Target, a phage tail assembly protein from Bacteria: MLQVTRLDSRTFEVRVDGPPPTTHTVHLAPEYHRKLTGGRASEETLITRSFEFLLVRESNTSILRDFDLQVIGQYFPEYENEILERLG
Starting design, a 68-residue minibinder: SEEEIEGLKEFLRLAASQQVMRPVKIAIRRLLNLGVSGEEILDIVISSMKEPDDEFAEEAKEEIEKLQ

Backbone model:
Amino acid sequence: MLQVTRLDSRTFEVRVDGPPPTTHTVHLAPEYHRKLTGGRASEETLITRSFEFLLVRESNTSILRDFDLQVIGQYFPEYENEILERLG
Amino acid sequence: SEEEIEGLKEFLRLAASQQVMRPVKIAIRRLLNLGVSGEEILDIVISSMKEPDDEFAEEAKEEIEKLQ
């Protein structure tokens, strides 16, 4: 189970069910959201699809607890291209 | 490229500060492939940890040695 909750204008909390459950603070710059989605998907949708991308590849315990969303591209270079297809 | 190396070093610092090992190992592999020395990589890991953790530092060192 994946739950995305907005904490403020640029910050979200993502809860991932376990075992063990984990909680992640995710920062999303408006310009990065616009770069990836062209405004065609909400911030919450982008974050949800991004965690789905991560969880296919990693356990939730291997995901950073606090990070800017764009950091995923350092972890997996294919992220930005694949996320575009998942948003369609 | 120099931008790619700096981005990976920042990622390594972030992962080490949160003491999450798998991202650290991924960053180690990629930085070594780009020619960054194991000594520099280990210095970044150790200096980035919020609290001393000898097991974490040793595991990172072992990964570096394994990949060189």

The structures and the rankings below are all computational predictions; no binding was measured. Each design was compared with the template, meaning the best design so far.

The site on the target ran from Arg57 to Pro77. It combined a helix end (Arg57, Glu58, Thr61, Ser62), a loop (Ile63, Leu64, Arg65), Asp66 in a strand, a second helix (Val71, Gln74, Tyr75) and a closing loop (Phe76, Pro77). The binder met it with helix 1, the following loop and helix 2. In the starting model, binder Phe11 and Leu14 lay against the target's Leu64 and Val71, with Phe11 also reaching Gln74 and Tyr75. Binder Gln18 hydrogen-bonded to the backbone of target Arg65 and Asp66. Binder Val20 covered target Ser62 and Leu64, Arg22 formed a salt bridge with target Glu58, Pro23 and Ile26 met target Tyr75, and Arg30 bonded to the backbone of target Gln74 beside Pro77.

**Design 1: V20I/P52D**

Under V20I/P52D, the predicted affinity of the binder moved upward. Position 20 lies in the loop between helices 1 and 2. Val20 had touched target Ser62 and Leu64; Ile20 kept both and added Arg65. Position 52, in a distant loop, had no steady target contact before or after. Binder Pro23 lost its contact with target Leu64. The slightly larger hydrophobic side chain at 20 probably helped, though the share due to P52D is unknown. This design became the template.

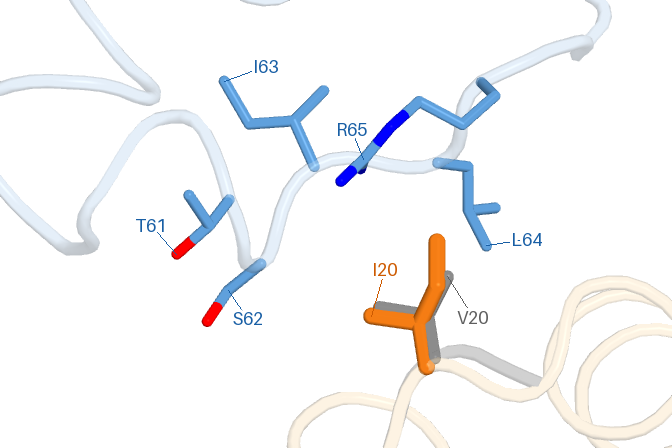
Close-up of V20I with target residues Thr61, Ser62, Ile63, Leu64 and Arg65; the old side chain is gray, the new one orange and the target blue. In every panel, a dashed line is a polar contact in that particular model; some don't hold up in repeat predictions, and the text doesn't count them.

**Design 2: L14I/Q18E**

Set against the template, L14I/Q18E was predicted to bind far worse. Both positions are on helix 1, and both kept their contacts: residue 14 with target Leu64 and Val71, residue 18 with Arg65 and the backbone of Arg65 and Asp66. The losses were elsewhere, in binder Phe11's contact with target Gln74 and Arg22's salt bridge with target Glu58. Glu18 put a negative charge near target Asp66, which may have been unfavorable. The two swaps cannot be separated, and the template stayed as it was.

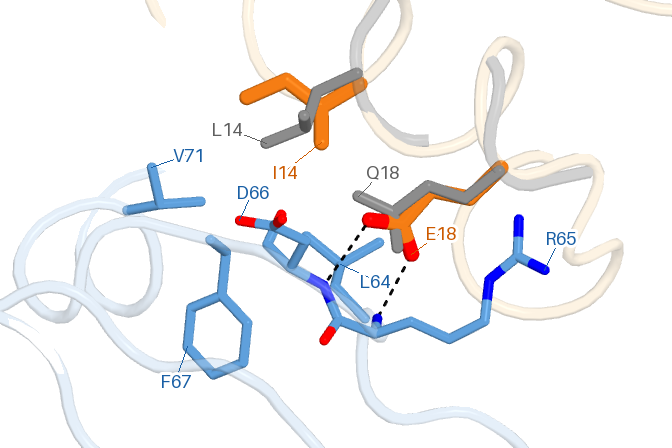
Close-up of Q18E and L14I with target residues Leu64, Arg65, Asp66, Phe67 and Val71.

**Design 3: F11Y/I26L**

The F11Y/I26L design was classed, by prediction, as affinity-reducing. On helix 1, Tyr11 kept target Val71 and Tyr75 and gained Leu64, but lost Gln74. On helix 2, Leu26 no longer held target Tyr75 as Ile26 had. Binder Arg22 lost its salt bridge with target Glu58, Arg30 its contact with Pro77, and Pro23 exchanged Tyr75 for Ser62. The added polarity of Tyr11 may have suited this mostly hydrophobic patch poorly, but I26L could equally be responsible. The template was unchanged.

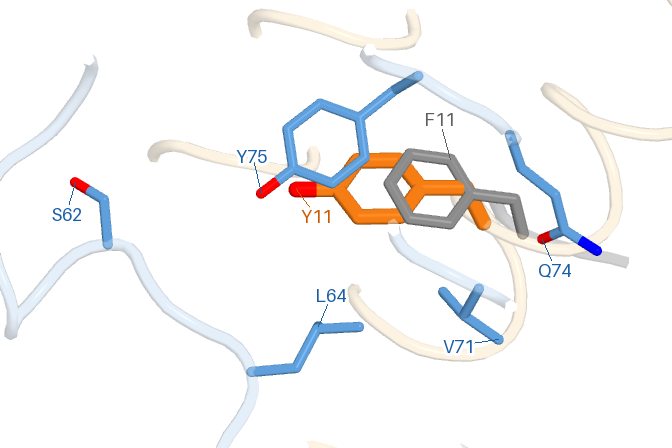
Close-up of F11Y with target residues Ser62, Leu64, Val71, Gln74 and Tyr75.

**Design 4: A15I/R30G**

As for A15I/R30G, the binder ended up binding far worse, by prediction. Ala15, on helix 1, had made only marginal contact with target Leu64. Arg30, on helix 2, had hydrogen-bonded to the backbone of target Gln74 and Tyr75 and lain against Pro77. The variant could not be placed reliably, so its new contacts are unknown. Gly30 has no side chain to replace those hydrogen bonds, a likely part of the loss. The template carried on unaltered.

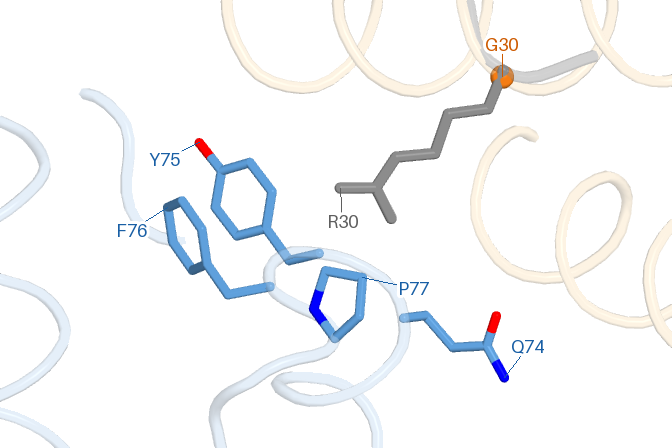
Close-up of R30G, with the variant laid onto the earlier design's pose, and target residues Gln74, Tyr75, Phe76 and Pro77.

**Design 5: L8Y/I20A**

In the L8Y/I20A variant, predicted recognition of the target was much poorer. Leu8, near the start of helix 1, had only grazed target Gln74, whereas Ile20 had covered target Ser62, Leu64 and Arg65. No dependable model of the new contacts was obtained. Ala20 is much smaller than Ile and probably left part of that surface uncovered; the effect of Tyr8 is unresolved. Neither swap was kept.

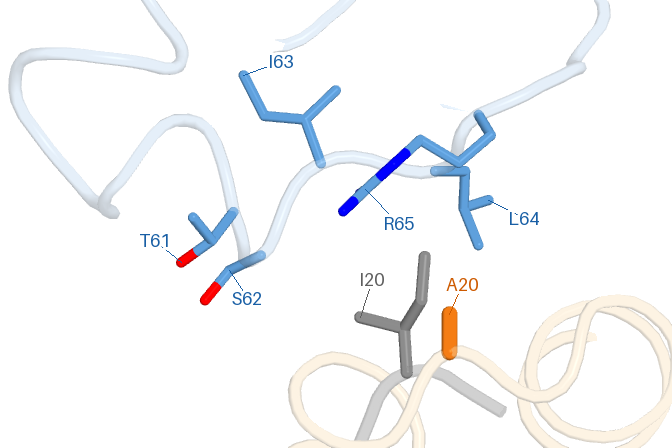
Close-up of I20A with target residues Thr61, Ser62, Ile63, Leu64 and Arg65.

**Design 6: G7H/R22I**

The swaps G7H/R22I in the binder were predicted to weaken binding to the target by a wide margin. Residue 7, on helix 1, made the same slight contact with target Gln74 as His or Gly. At the start of helix 2, Ile22 still touched target Ser62 but lost the salt bridge that Arg22 had formed with Glu58. Binder Pro23 gained Ser62, while Gln18 lost its side-chain packing against Arg65. An uncharged Ile cannot pair with Glu58, which plausibly contributed. The template remained in place.

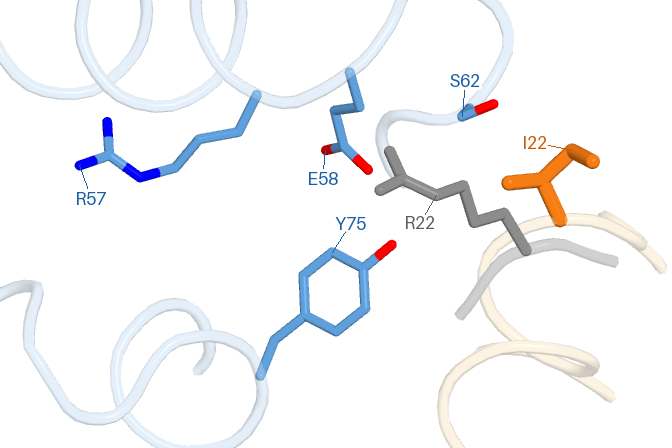
Close-up of R22I with target residues Arg57, Glu58, Ser62 and Tyr75.

**Design 7: G7L/F11Q**

Under G7L/F11Q, the predicted affinity of the binder moved sharply downward. Both swaps are on helix 1. Leu7 made firmer contact with target Gln74 than Gly7 had. Gln11 kept Gln74 and Tyr75, hydrogen-bonded to Gln74, and used its own backbone to bond with Tyr75, but lost Val71. Binder Gln18 again lost its packing against Arg65. Despite the new hydrogen bonds, a polar side chain may suit position 11 less well than a hydrophobic one. The template was retained.

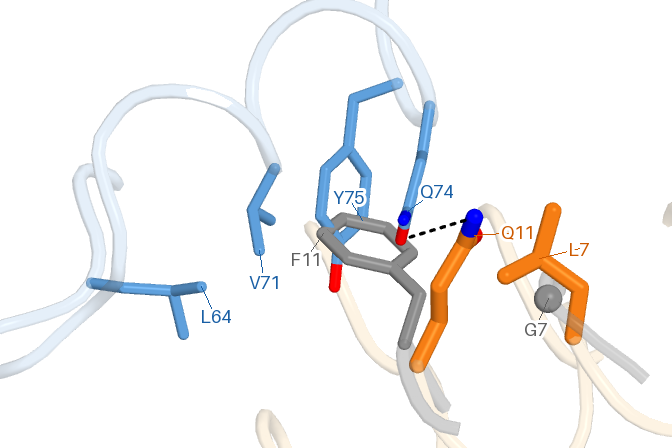
Close-up of F11Q and G7L with target residues Leu64, Val71, Gln74 and Tyr75.

**Design 8: F11V/R30K**

Set against the template, F11V/R30K was predicted to bind better. Val11 kept target Gln74 and Tyr75 but gave up Val71. Lys30 lost Arg30's hydrogen bonds to the backbone of Gln74 and Tyr75, leaving light contact with Tyr75 and Pro77. Elsewhere, binder Leu8 gained Tyr75 and Ile26 gained Phe76, while Pro23 lost Tyr75. The smaller Val11 may have let Leu8 approach Tyr75, though the pair was not separated. Both swaps entered the template.

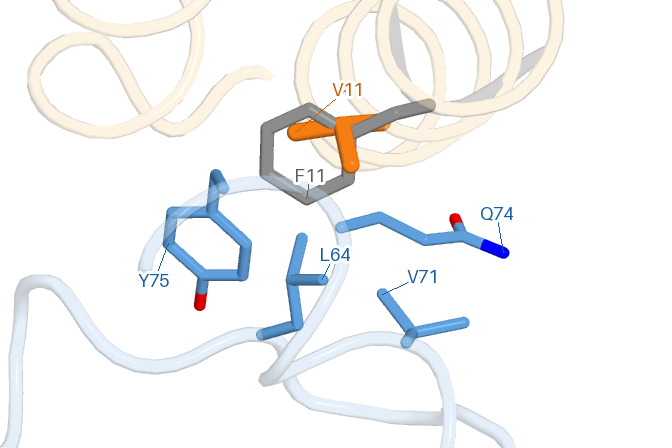
Close-up of F11V with target residues Leu64, Val71, Gln74 and Tyr75.

**Design 9: K30Q/E65K**

The K30Q/E65K design was classed, by prediction, as affinity-enhancing. Gln30 replaced the light contacts of Lys30 with a hydrogen bond to the backbone of target Tyr75. Position 65, on helix 4, had no steady target contact with either residue. Binder Pro23 regained Tyr75, and Gln18 lost Leu64. The new hydrogen bond is a plausible source of the gain, but a contribution from the charge reversal at 65 cannot be excluded. This design became the template.

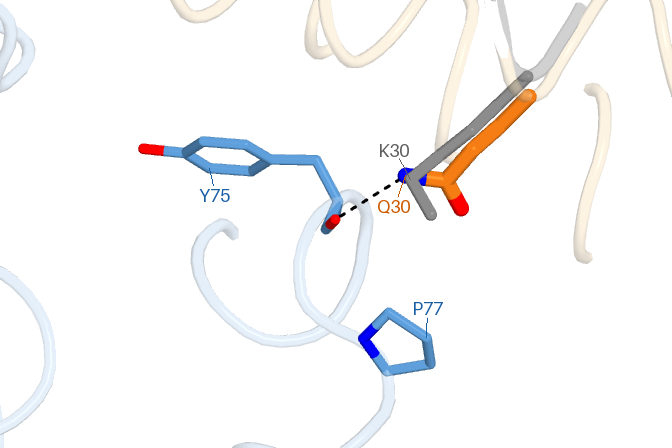
Close-up of K30Q with target residues Tyr75 and Pro77.

**Design 10: I20K/I26Y**

As for I20K/I26Y, the binder ended up binding far worse, by prediction. Ile20 had covered target Ser62, Leu64 and Arg65 from the loop, and Ile26 had met Tyr75 and Phe76 from helix 2. The model of the variant was too uncertain to show what replaced these contacts. A positive charge at 20, close to target Arg65 and in place of a hydrophobic side chain, was probably unfavorable. The contribution of Tyr26 is unclear, and the template held.

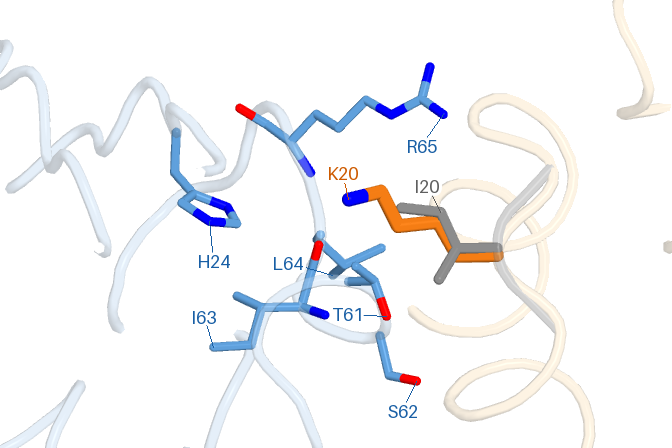
Close-up of I20K, with the variant laid onto the earlier design's pose, and target residues His24, Thr61, Ser62, Ile63, Leu64 and Arg65.

**Design 11: L8W/I26L**

In the L8W/I26L variant, predicted recognition of the target was much poorer. Trp8 touched target Gln74 instead of Tyr75, and Leu26 kept Tyr75 but lost Phe76. Three other binder residues lost contacts: Leu14 with Val71, Arg22 with the backbone of Arg57, and Gln30 with the backbone of Tyr75. Gln18 gained Leu64. The bulk of Trp8 may have disturbed the neighboring contacts, but the design does not isolate it from I26L. The template did not change.

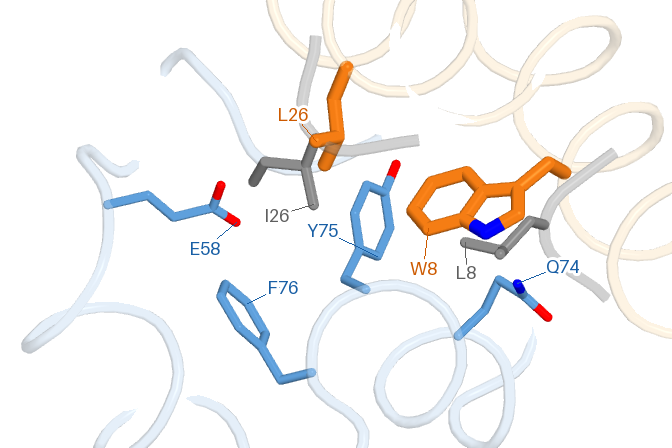
Close-up of I26L and L8W with target residues Glu58, Gln74, Tyr75 and Phe76.

**Design 12: A15W/I26F**

The swaps A15W/I26F in the binder were predicted to weaken binding to the target severely. Ala15 had made marginal contact with target Leu64, and Ile26 had lain against Tyr75 and Phe76. The contacts of Trp15 and Phe26 could not be modelled with confidence. Trp is far larger than Ala, so crowding at 15 is a reasonable inference, with Phe26 a possible second cause. Both positions reverted to the template residues.

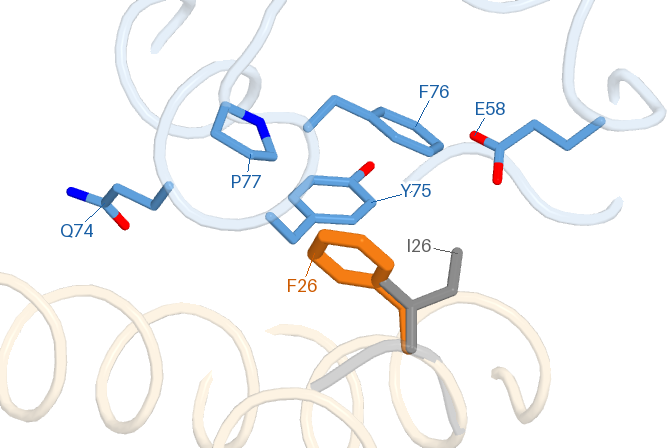
Close-up of I26F, with the variant laid onto the earlier design's pose, and target residues Glu58, Gln74, Tyr75, Phe76 and Pro77.

**Design 13: Q18Y/I26E**

Under Q18Y/I26E, the predicted affinity of the binder moved sharply downward. Gln18 had hydrogen-bonded to the backbone of target Arg65 and Asp66 and packed against Arg65; Ile26 had covered Tyr75 and Phe76. The variant's interface was not resolved. Glu26 placed a charge where a hydrophobic side chain had met two aromatic residues, a likely penalty, and Tyr18 may have added its own. The template was left alone.

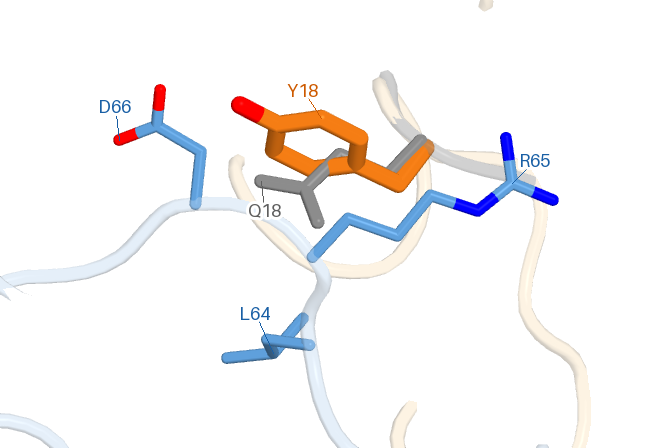
Close-up of Q18Y, with the variant laid onto the earlier design's pose, and target residues Leu64, Arg65 and Asp66.

**Design 14: E10G/V11F**

Set against the template, E10G/V11F was predicted to bind far worse. Gly10 lost the slight contact Glu10 had made with target Gln74. Phe11 regained Val71 and kept Tyr75, but lost Gln74. Binder Leu8 lost Tyr75, Ile26 lost Phe76, and Arg22 lost its bond to the backbone of Arg57, while Gln18 gained Leu64. The larger Phe11 may have displaced Leu8, though E10G could also matter. The template stood.

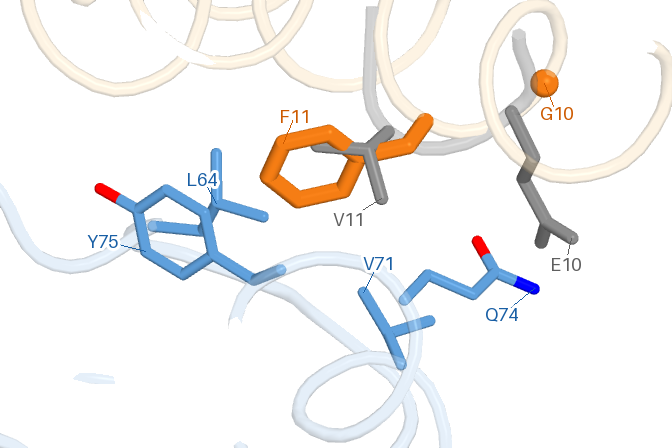
Close-up of V11F and E10G with target residues Leu64, Val71, Gln74 and Tyr75.

**Design 15: V11F/Q30R**

The V11F/Q30R design was classed, by prediction, as strongly affinity-reducing. It restored the starting residues at both positions. Phe11 touched target Leu64, Val71, Gln74 and Tyr75, more than Val11 had. Arg30 bonded to the backbone of Gln74 and met Pro77, where Gln30 had bonded to the backbone of Tyr75. Binder Gln18 gained Leu64, and Leu8 lost Tyr75. The contacts do not explain so large a loss. The template kept Val11 and Gln30.

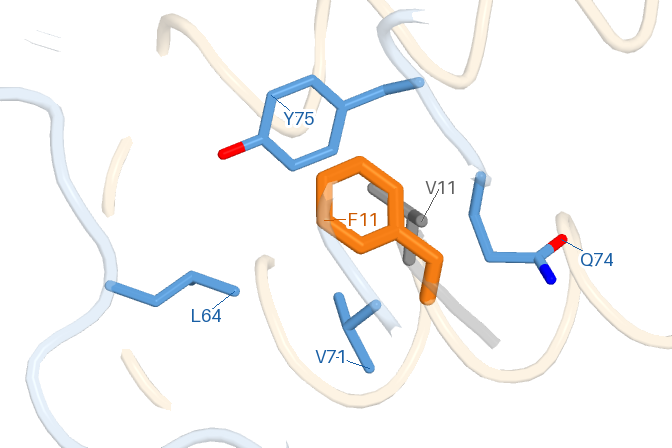
Close-up of V11F with target residues Leu64, Val71, Gln74 and Tyr75.

**Design 16: L14I/I26V**

As for L14I/I26V, the binder ended up binding far worse, by prediction. Ile14 kept target Val71 and gained Leu64. Val26 kept Tyr75 but lost Phe76, as might be expected of a smaller side chain. That lost contact may have contributed, but it seems modest beside the size of the drop, and the swaps were not tested apart. Neither was carried forward.

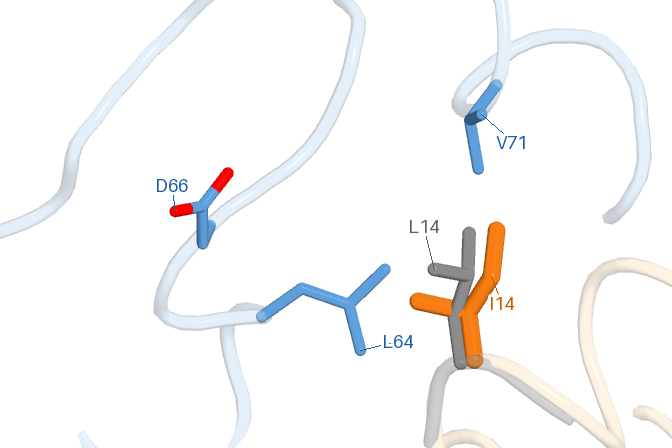
Close-up of L14I with target residues Leu64, Asp66 and Val71.

**Final design**

The best design overall was K30Q/E65K, design 9. Relative to the start it carried V20I, P52D, F11V, R30Q and E65K, and it was predicted to bind far better.

Final design: SEEEIEGLKEVLRLAASQQIMRPVKIAIRQLLNLGVSGEEILDIVISSMKEDDDEFAEEAKEEIKKLQ

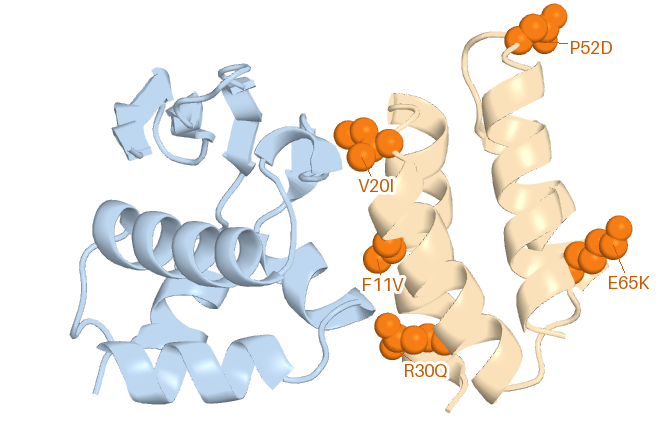
The whole final complex, with the target pale blue, the binder pale orange and the side chains that differ from the start shown as orange spheres.

**What this target favors**

The predictions favor a hydrophobic strip on the binder flanked by polar anchors. At position 20, a branched, medium-sized hydrophobic residue looked best against target Ser62, Leu64 and Arg65: Ile was preferred to Val, and designs with Ala or Lys fell far behind. At position 11, facing Gln74 and Tyr75, compact Val was favored, while every design that placed Phe, Tyr or Gln there against its template lost ground. At position 26, Ile met Tyr75 and Phe76, and designs with Leu, Val, Phe, Tyr or Glu all ranked lower. Leu8 and Leu14 are also best kept, as is small Ala15.

The polar anchors were Gln18, bonded to the backbone of Arg65 and Asp66; Arg22, paired with Glu58; and Gln30, bonded to the backbone of Tyr75. Designs that altered Gln18 or Arg22 ranked far lower, and Gln was the favored residue at 30.

What to avoid, on these predictions, is charge at 20 or 26, large aromatics at 8 or 15, and judging a swap by its number of contacts, since Phe11 touched more of the target than Val11 yet ranked lower. Every design changed two positions at once, so these preferences are inferences about single residues, not isolated effects. The roles of P52D and E65K, both away from the interface, remain open.